The starting design is an antibody Fv modelled against a largely helical face of an HTH araC/xylS-type domain-containing protein from Collinsella.

Target sequence: MLADLCAALITHLIRSNEPDIASQESVKKDSELVGRIHEYVAQHYREGRLSALADELGYDTSYLSAYIKRETAHTFKQLVNEERMRHAIRMLRNSQEPIYKIAQNVGISNLTQFYRRFHEYAGMTPQEYRTSPLR

Starting design: VH: EVQLVQSGAEVKKPGSSVKVSCKASGGSFKGLFWNWVRQAPGQGLEWMGGIFPSEGAANYAQKFQGRVTITADESTSTAYMELSSLRSEDTAVYFCARADYDDLLVYDIWGQGTMVTVSS VL: QSVLTQPPSASGTPGLRVTISCSGSSSNIGDATVNWYQHLPGTAPKLLIHSDNKRPSGVPDRFSGSKSGTSASLAISGLQSEDEADYYCAAYDDDLDGLVFGGGTKLTVL

Predicted structure:
Amino acid sequence: MLADLCAALITHLIRSNEPDIASQESVKKDSELVGRIHEYVAQHYREGRLSALADELGYDTSYLSAYIKRETAHTFKQLVNEERMRHAIRMLRNSQEPIYKIAQNVGISNLTQFYRRFHEYAGMTPQEYRTSPLR
Amino acid sequence: EVQLVQSGAEVKKPGSSVKVSCKASGGSFKGLFWNWVRQAPGQGLEWMGGIFPSEGAANYAQKFQGRVTITADESTSTAYMELSSLRSEDTAVYFCARADYDDLLVYDIWGQGTMVTVSS
Amino acid sequence: QSVLTQPPSASGTPGLRVTISCSGSSSNIGDATVNWYQHLPGTAPKLLIHSDNKRPSGVPDRFSGSKSGTSASLAISGLQSEDEADYYCAAYDDDLDGLVFGGGTKLTVL
């Protein structure tokens, strides 16, 4: 018992003080995980849920939530909303679809929520964006 | 200055419908978000839904989905709220309120309120 | 019950300061701005504070709003007898897909 605790402590201290190798592996792993998070958001921005991403990646949802916030400075919900707005901007510029249909297409069923999120993102309303030149 | 004038008080039987009007004067109608908020006796304020007249699209609170219909008539600058299958719990003062597109949470102009009483 | 929790009542002494709290969650106050309304029964509600801490024209500067995390607060300094009213916080809630009002606080001026 005591010898096992000492061995675990010594292993922890060695690992904590390991030079660049452990740091480089940790950085590569974090970079790859962040990439997978962004890929999920890019593909599933309409319907994606943090719990589904956590299950896919094999992480606890609370852990993944904290990880995303720490590594990207954004919540999962913020990442999804930004992706939705990027798509909404393209649709506003490239089509004459009614704004409520654009909102539905990007996964926002409530038009009030869509206008609020778009104004936060673009600094203007969807209608103003559509009528402004060269956006 | 914008004013919102609502239709008069109504007394309704359970199971019927009520349609309350809200006429806007002195300002833009089309480019704004028009909302309905109610207050039952002894209760707080409760958002029911709203309409963007320029889109012809309405959004409803989940509690009222399927019973409330909000519409607008641009030619008369009037918004309407119709609540169907009335129950005694729907007895309340119904307010219309305006929100600017730039800040959809700011209800800066309110109607005077319409009392709807549901009793047999 | 509202997802925005306010004390059902508050009281204050004329000339002093009172605060009214509004507690929410990450789906509302944590992600959306907070507005405050003053409501005298028998009249229409009046916008008092918007965008967390801004006063519309005509609202005295003794009314102030603040927000921290998932909570908001309305402060009234120099309390006057005409401030006796119901006060409501409001915010958009992403889970309910709509605007939510707090349960309201009845302020009594003693």

Numbering is sequential along each chain. Binder residues are marked heavy or light, and unmarked residues belong to the target. All structures and binding effects here are computed predictions, not measurements.

Heavy Phe33, Phe52, Glu55, Tyr101 and Leu104 cover a patch around target Ile99, Leu111, Thr112 and Tyr115, where heavy Asn59 adds hydrogen bonds. Light Tyr92 lies against Thr112, Gln113 and Arg116, while light Asp31 and Asp94 form salt bridges within a basic cluster of Lys77, Arg116 and Arg117.

## Candidate 1: heavy 33 and 55

The predicted affinity of the heavy p.Phe33Ile and p.Glu55Gln variant comes out about even with the starting design, which remains the running best. Heavy Ile33 gives up the phenylalanine's contact with Thr112, and heavy Asn59 loses a hydrogen bond to that residue. Heavy Gln55 keeps the packing on Ile99 and Leu111 and adds a hydrogen bond to the Ile99 backbone, so losses and gains may cancel.

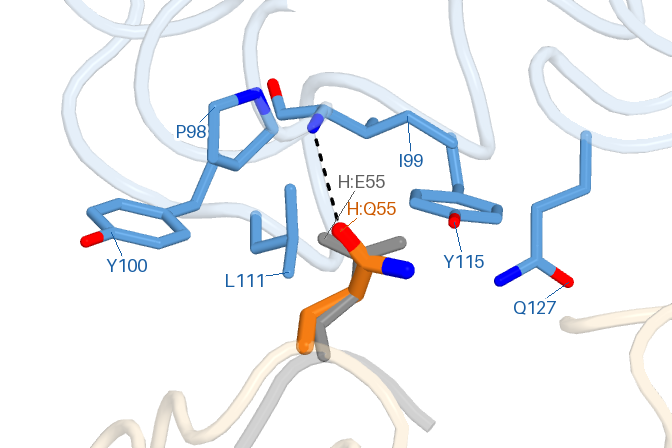
Heavy p.Glu55Gln near Ile99 and Leu111, with the old side chain gray, the new one orange and target residues blue. The close-ups each come from a single predicted structure, whose polar contacts are dashed; the text goes by what most predictions agree on, which may be fewer bonds.

## Candidate 2: heavy 55

The heavy p.Glu55Val variant is predicted to be a weaker binder than the running best and is dropped. The glutamate rests on Ile99 and Leu111, whereas the valine variant cannot be placed reliably. A short, branched side chain may lack the necessary reach or polarity.

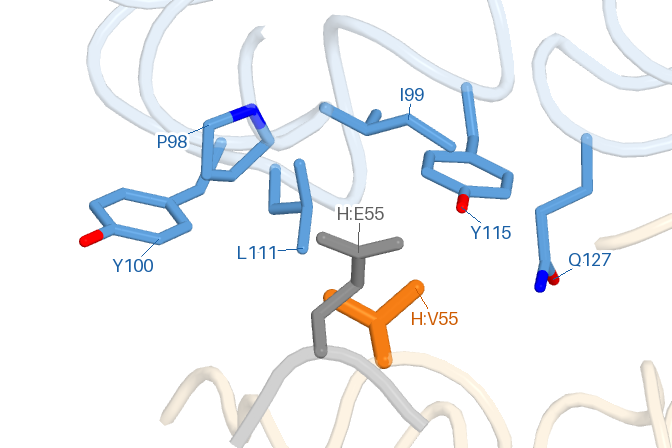
Heavy p.Glu55Val beside target Ile99, Tyr100 and Leu111.

## Candidate 3: heavy 102 and light 92

The computed effect of heavy p.Asp102Ala with light p.Tyr92Trp is improved target engagement, and both replacements enter the running best. Heavy Ala102 removes a negative charge close to Glu128, plausibly easing repulsion, and its backbone hydrogen-bonds to His119. Light Trp92 retains the tyrosine's packing, adds packing on Asn110, and hydrogen-bonds to Gln113 instead of Asn110. Either change could supply the gain.

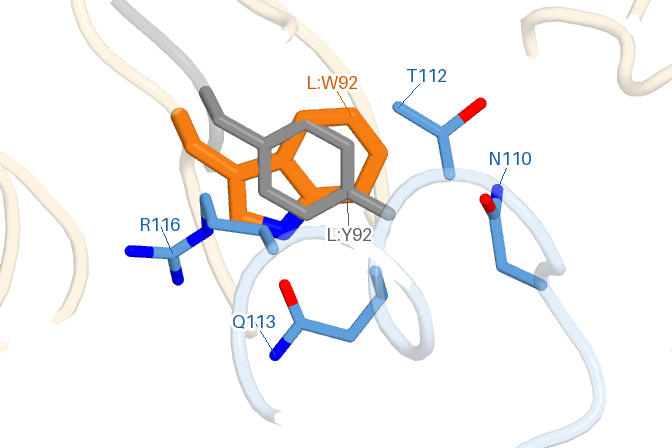
Light p.Tyr92Trp among target Asn110, Thr112, Gln113 and Arg116.

## Candidate 4: heavy 33 and 55

What heavy p.Phe33Leu and p.Glu55Leu produce is weaker predicted binding, so neither is kept. In the running best, heavy Phe33 touches Thr112 and heavy Glu55 now hydrogen-bonds to the Ile99 backbone. A leucine side chain cannot make that bond, although the variant's uncertain placement leaves this explanation tentative.

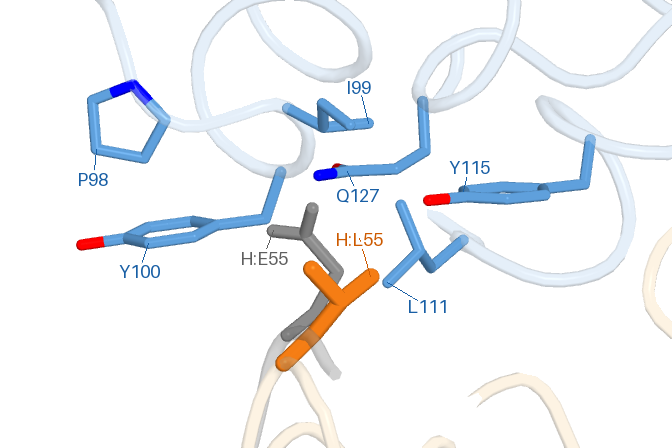
Heavy p.Glu55Leu beside target Ile99, Tyr100 and Leu111.

## Candidate 5: heavy 55 and 104

The modelled affinity of the heavy p.Glu55Gln and p.Leu104Val variant comes out far ahead, making it the running best. Heavy Gln55 hydrogen-bonds to the backbone of Tyr100 as well as Ile99, perhaps because an amide can both donate and accept. Heavy Val104 touches Thr112, Tyr115 and Arg116, where the leucine had come to touch only Tyr115. A bond from heavy Ser54 to Gln127 is lost. The glutamine brings no net gain in candidate 1, so credit stays with the pair.

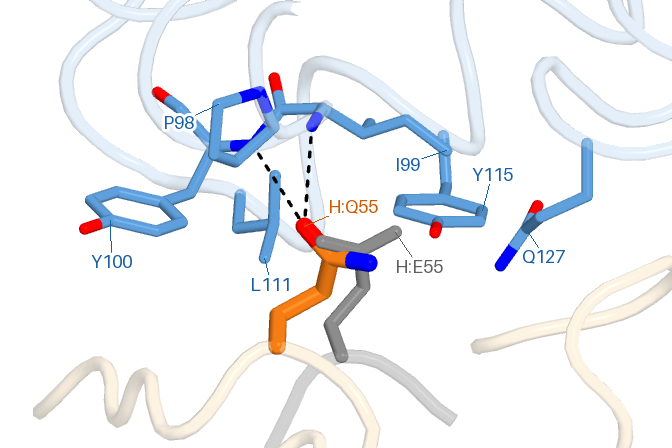
Heavy p.Glu55Gln with target Ile99, Tyr100, Leu111 and Gln127.

## Candidate 6: heavy 101 and light 31

The heavy p.Tyr101Trp and light p.Asp31Tyr variant is predicted to be a far weaker binder, and the running best stands. No dependable pose emerges. Tyrosine cannot reproduce the salt bridges from light Asp31 to Lys77 and Arg117, and tryptophan may fit poorly where heavy Tyr101 meets Tyr115.

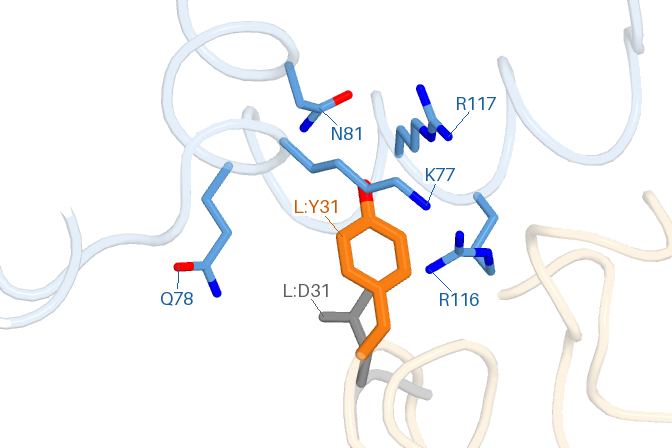
Light p.Asp31Tyr near target Lys77, Arg116 and Arg117.

## Candidate 7: heavy 101 and light 92

With heavy p.Tyr101Trp and light p.Trp92Ser, computed target engagement is greatly reduced, and both are discarded. The variant's geometry is unresolved, but serine is probably too small to replace the light Trp92 ring across Asn110, Thr112, Gln113 and Arg116. Heavy Trp101, shared with candidate 6, could contribute to both losses.

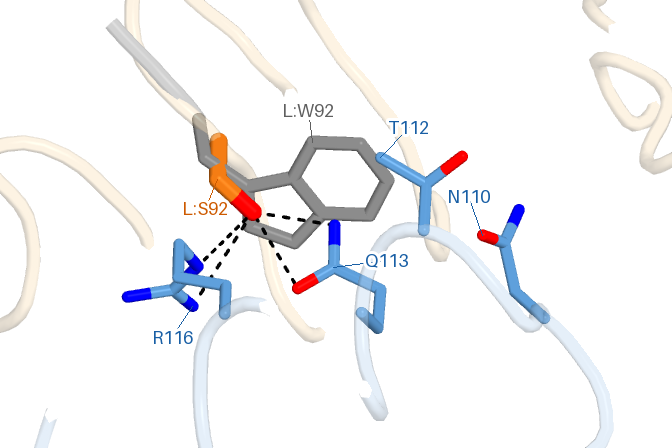
Light p.Trp92Ser among target Asn110, Thr112, Gln113 and Arg116.

## Candidate 8: heavy 105 and light 31

Heavy p.Leu105Phe and light p.Asp31Gln produce much weaker predicted binding and are not retained. The model cannot settle on a pose. Glutamine lacks the charge that pairs light Asp31 with Lys77 and Arg117, while phenylalanine might crowd Arg116, against which heavy Leu105 rests.

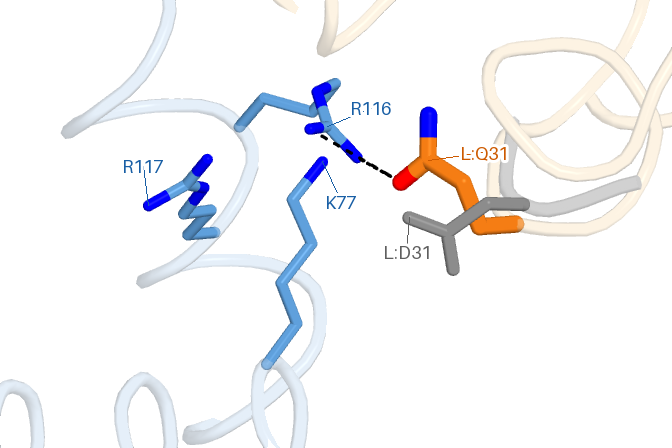
Light p.Asp31Gln near target Lys77, Arg116 and Arg117.

## Candidate 9: heavy 57 and light 92

In predicted affinity, heavy p.Ala57Val with light p.Trp92Tyr comes out ahead and becomes the running best. Heavy Val57 extends the alanine's contact with Tyr100 to Leu111, plausibly filling out the hydrophobic patch. Nearby, heavy Gln55 gains packing on Tyr100 and heavy Asn59 bonds to the Leu111 backbone. The restored light Tyr92 hydrogen-bonds to Asn110 instead of Gln113 and still covers Thr112, Gln113 and Arg116. The two contributions cannot be separated.

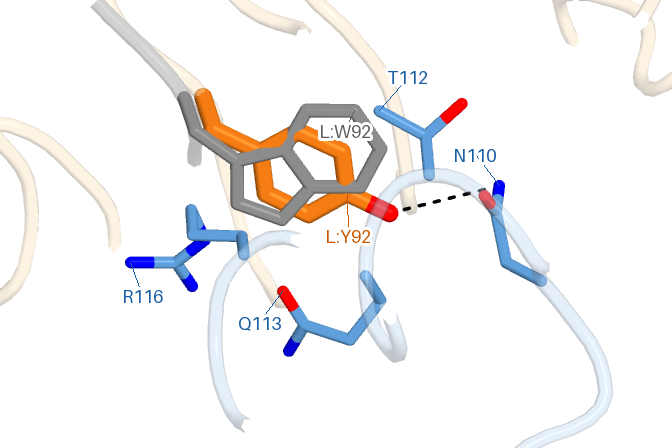
Light p.Trp92Tyr among target Asn110, Thr112, Gln113 and Arg116.

## Candidate 10: light 31 and 92

The light p.Asp31Pro and p.Tyr92Ile variant is expected to be a far weaker binder than the running best and is set aside. Its contacts cannot be assigned with confidence. Proline removes the charge facing Lys77 and Arg117 and may distort a backbone that bonds to Arg116. Isoleucine offers neither the tyrosine's flat ring nor a hydroxyl for Asn110.

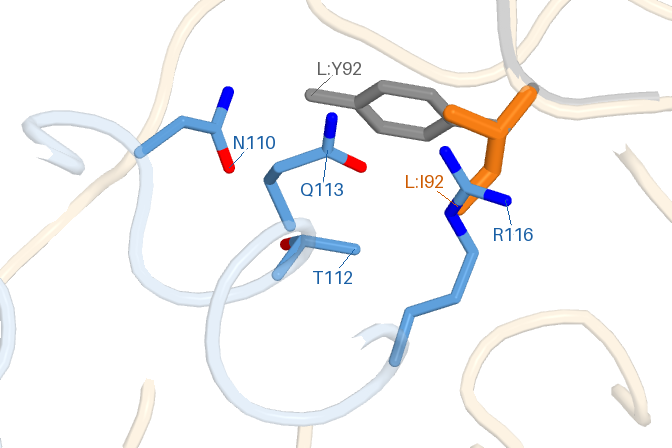
Light p.Tyr92Ile, with the variant laid onto the earlier design's pose, near target Asn110, Thr112, Gln113 and Arg116.

## Candidate 11: heavy 101 and light 97

Heavy p.Tyr101Val with light p.Asp97His leaves modelled target engagement comparable to the running best, which is unchanged. Heavy Val101 touches Tyr115 as the tyrosine does, suggesting the ring is dispensable. Light His97 loses packing on Asn110 but keeps the hydrogen bond to it, which comes from the binder's backbone and so may tolerate a different side chain.

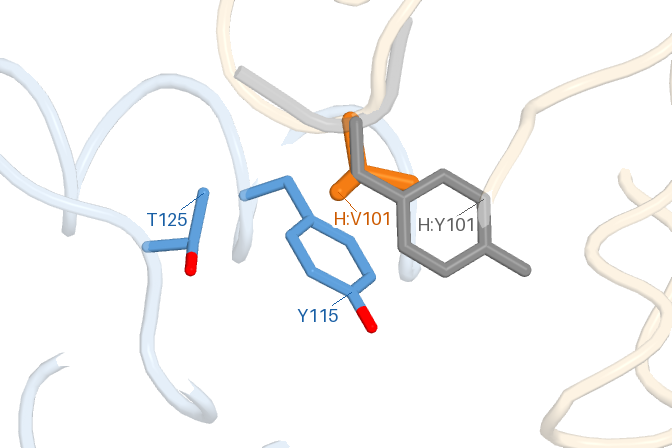
Heavy p.Tyr101Val beside target Tyr115 and Thr125.

## Candidate 12: heavy 33 and 104

What heavy p.Phe33Leu and p.Val104Lys produce is far weaker computed binding, and neither is carried forward. Heavy Leu33 only grazes Thr112, where the phenylalanine packs. Heavy Lys104 loses the valine's contact with Tyr115 and finds no lasting partner. A long, positive side chain probably suits neither this close packing nor the neighbouring Arg116.

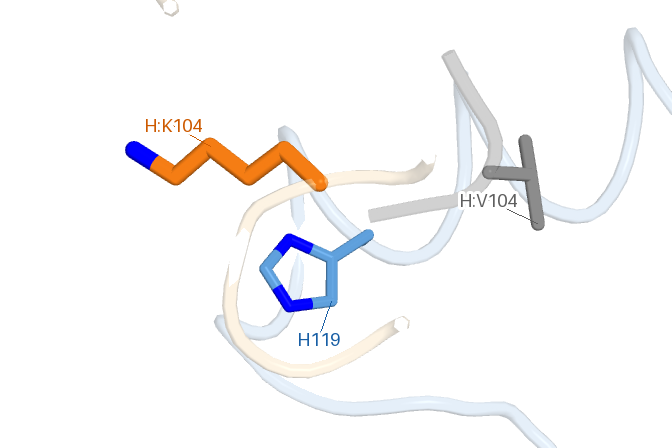
Heavy p.Val104Lys near target His119, with the old binder laid onto the new pose.

## Candidate 13: heavy 101

The predicted affinity of the heavy p.Tyr101Glu variant comes out ahead, and it becomes the running best. The glutamate gives up packing on Tyr115 and merely brushes Thr125, so its own contacts do not explain the gain. The benefit may be indirect: heavy Asp103 now meets His119 and light Asp31 gains a salt bridge to Arg116, although heavy Asn59 and light Tyr92 lose contacts with Asn110.

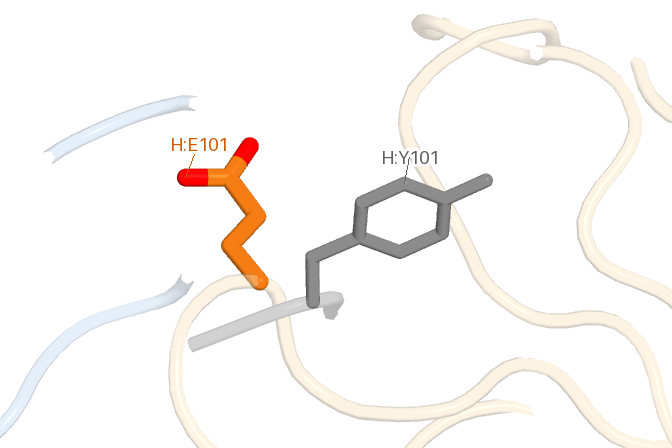
Heavy p.Tyr101Glu, with the old binder laid onto the new pose and no target residue close enough to draw.

## Candidate 14: heavy 103 and 104

The heavy p.Asp103Arg and p.Val104Gly variant is modelled as a far weaker binder and is rejected. Heavy Arg103 scarcely reaches His119, on which the aspartate packs. Heavy Gly104 loses Tyr115, only skims His119 and may loosen the loop. Heavy Leu105 gains contact with Thr112, but light Asp31 loses its salt bridge to Arg116.

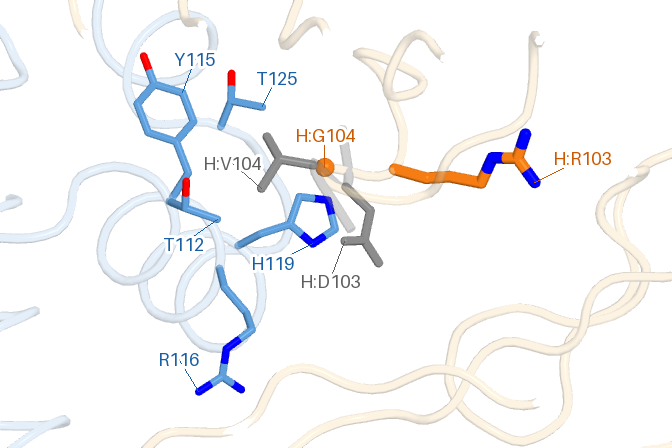
Heavy p.Val104Gly and p.Asp103Arg with target Thr112, Tyr115, Arg116 and His119.

## The resulting design

Candidate 13 is the best overall, with far stronger predicted binding than the start. It carries heavy p.Glu55Gln, p.Ala57Val, p.Tyr101Glu, p.Asp102Ala and p.Leu104Val with the original light chain, and its interface is modelled with confidence.

Final design: VH: EVQLVQSGAEVKKPGSSVKVSCKASGGSFKGLFWNWVRQAPGQGLEWMGGIFPSQGVANYAQKFQGRVTITADESTSTAYMELSSLRSEDTAVYFCARADEADVLVYDIWGQGTMVTVSS VL: QSVLTQPPSASGTPGLRVTISCSGSSSNIGDATVNWYQHLPGTAPKLLIHSDNKRPSGVPDRFSGSKSGTSASLAISGLQSEDEADYYCAAYDDDLDGLVFGGGTKLTVL

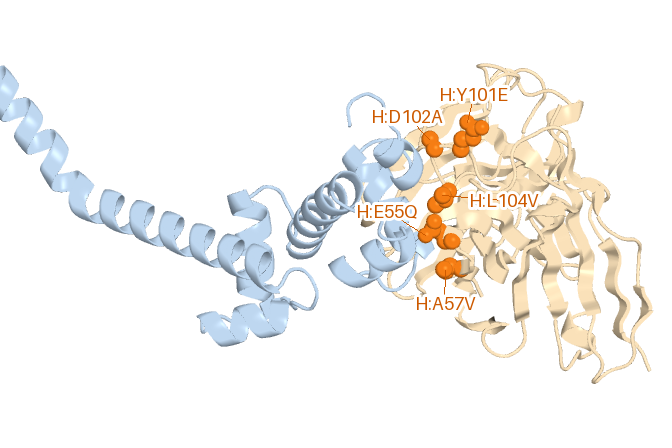
The whole final complex, with the target pale blue, the binder pale orange and side chains that differ from the start as orange spheres.

The predictions favor acidic side chains at light 31 and 94, facing Lys77, Arg116 and Arg117, and a tyrosine or tryptophan at light 92 across Thr112, Gln113 and Arg116. Around Ile99, Tyr100 and Leu111, they favor a hydrogen-bonding glutamine at heavy 55 beside a valine at heavy 57. Heavy Phe33, Phe52 and Asn59 hold the region around Thr112, and a compact hydrophobic residue at heavy 104 meets Tyr115. Glutamate is preferred to tyrosine at heavy 101, the only gain isolated to one replacement, while an uncharged heavy 102 appears to suit the nearby Glu128.

The predictions disfavor valine or leucine at heavy 55, leucine at heavy 33, tryptophan at heavy 101, lysine or glycine at heavy 104, and loss of the light 31 charge or the light 92 ring. Except for valine at heavy 55, these cautions come from paired replacements, so each position's share is an inference.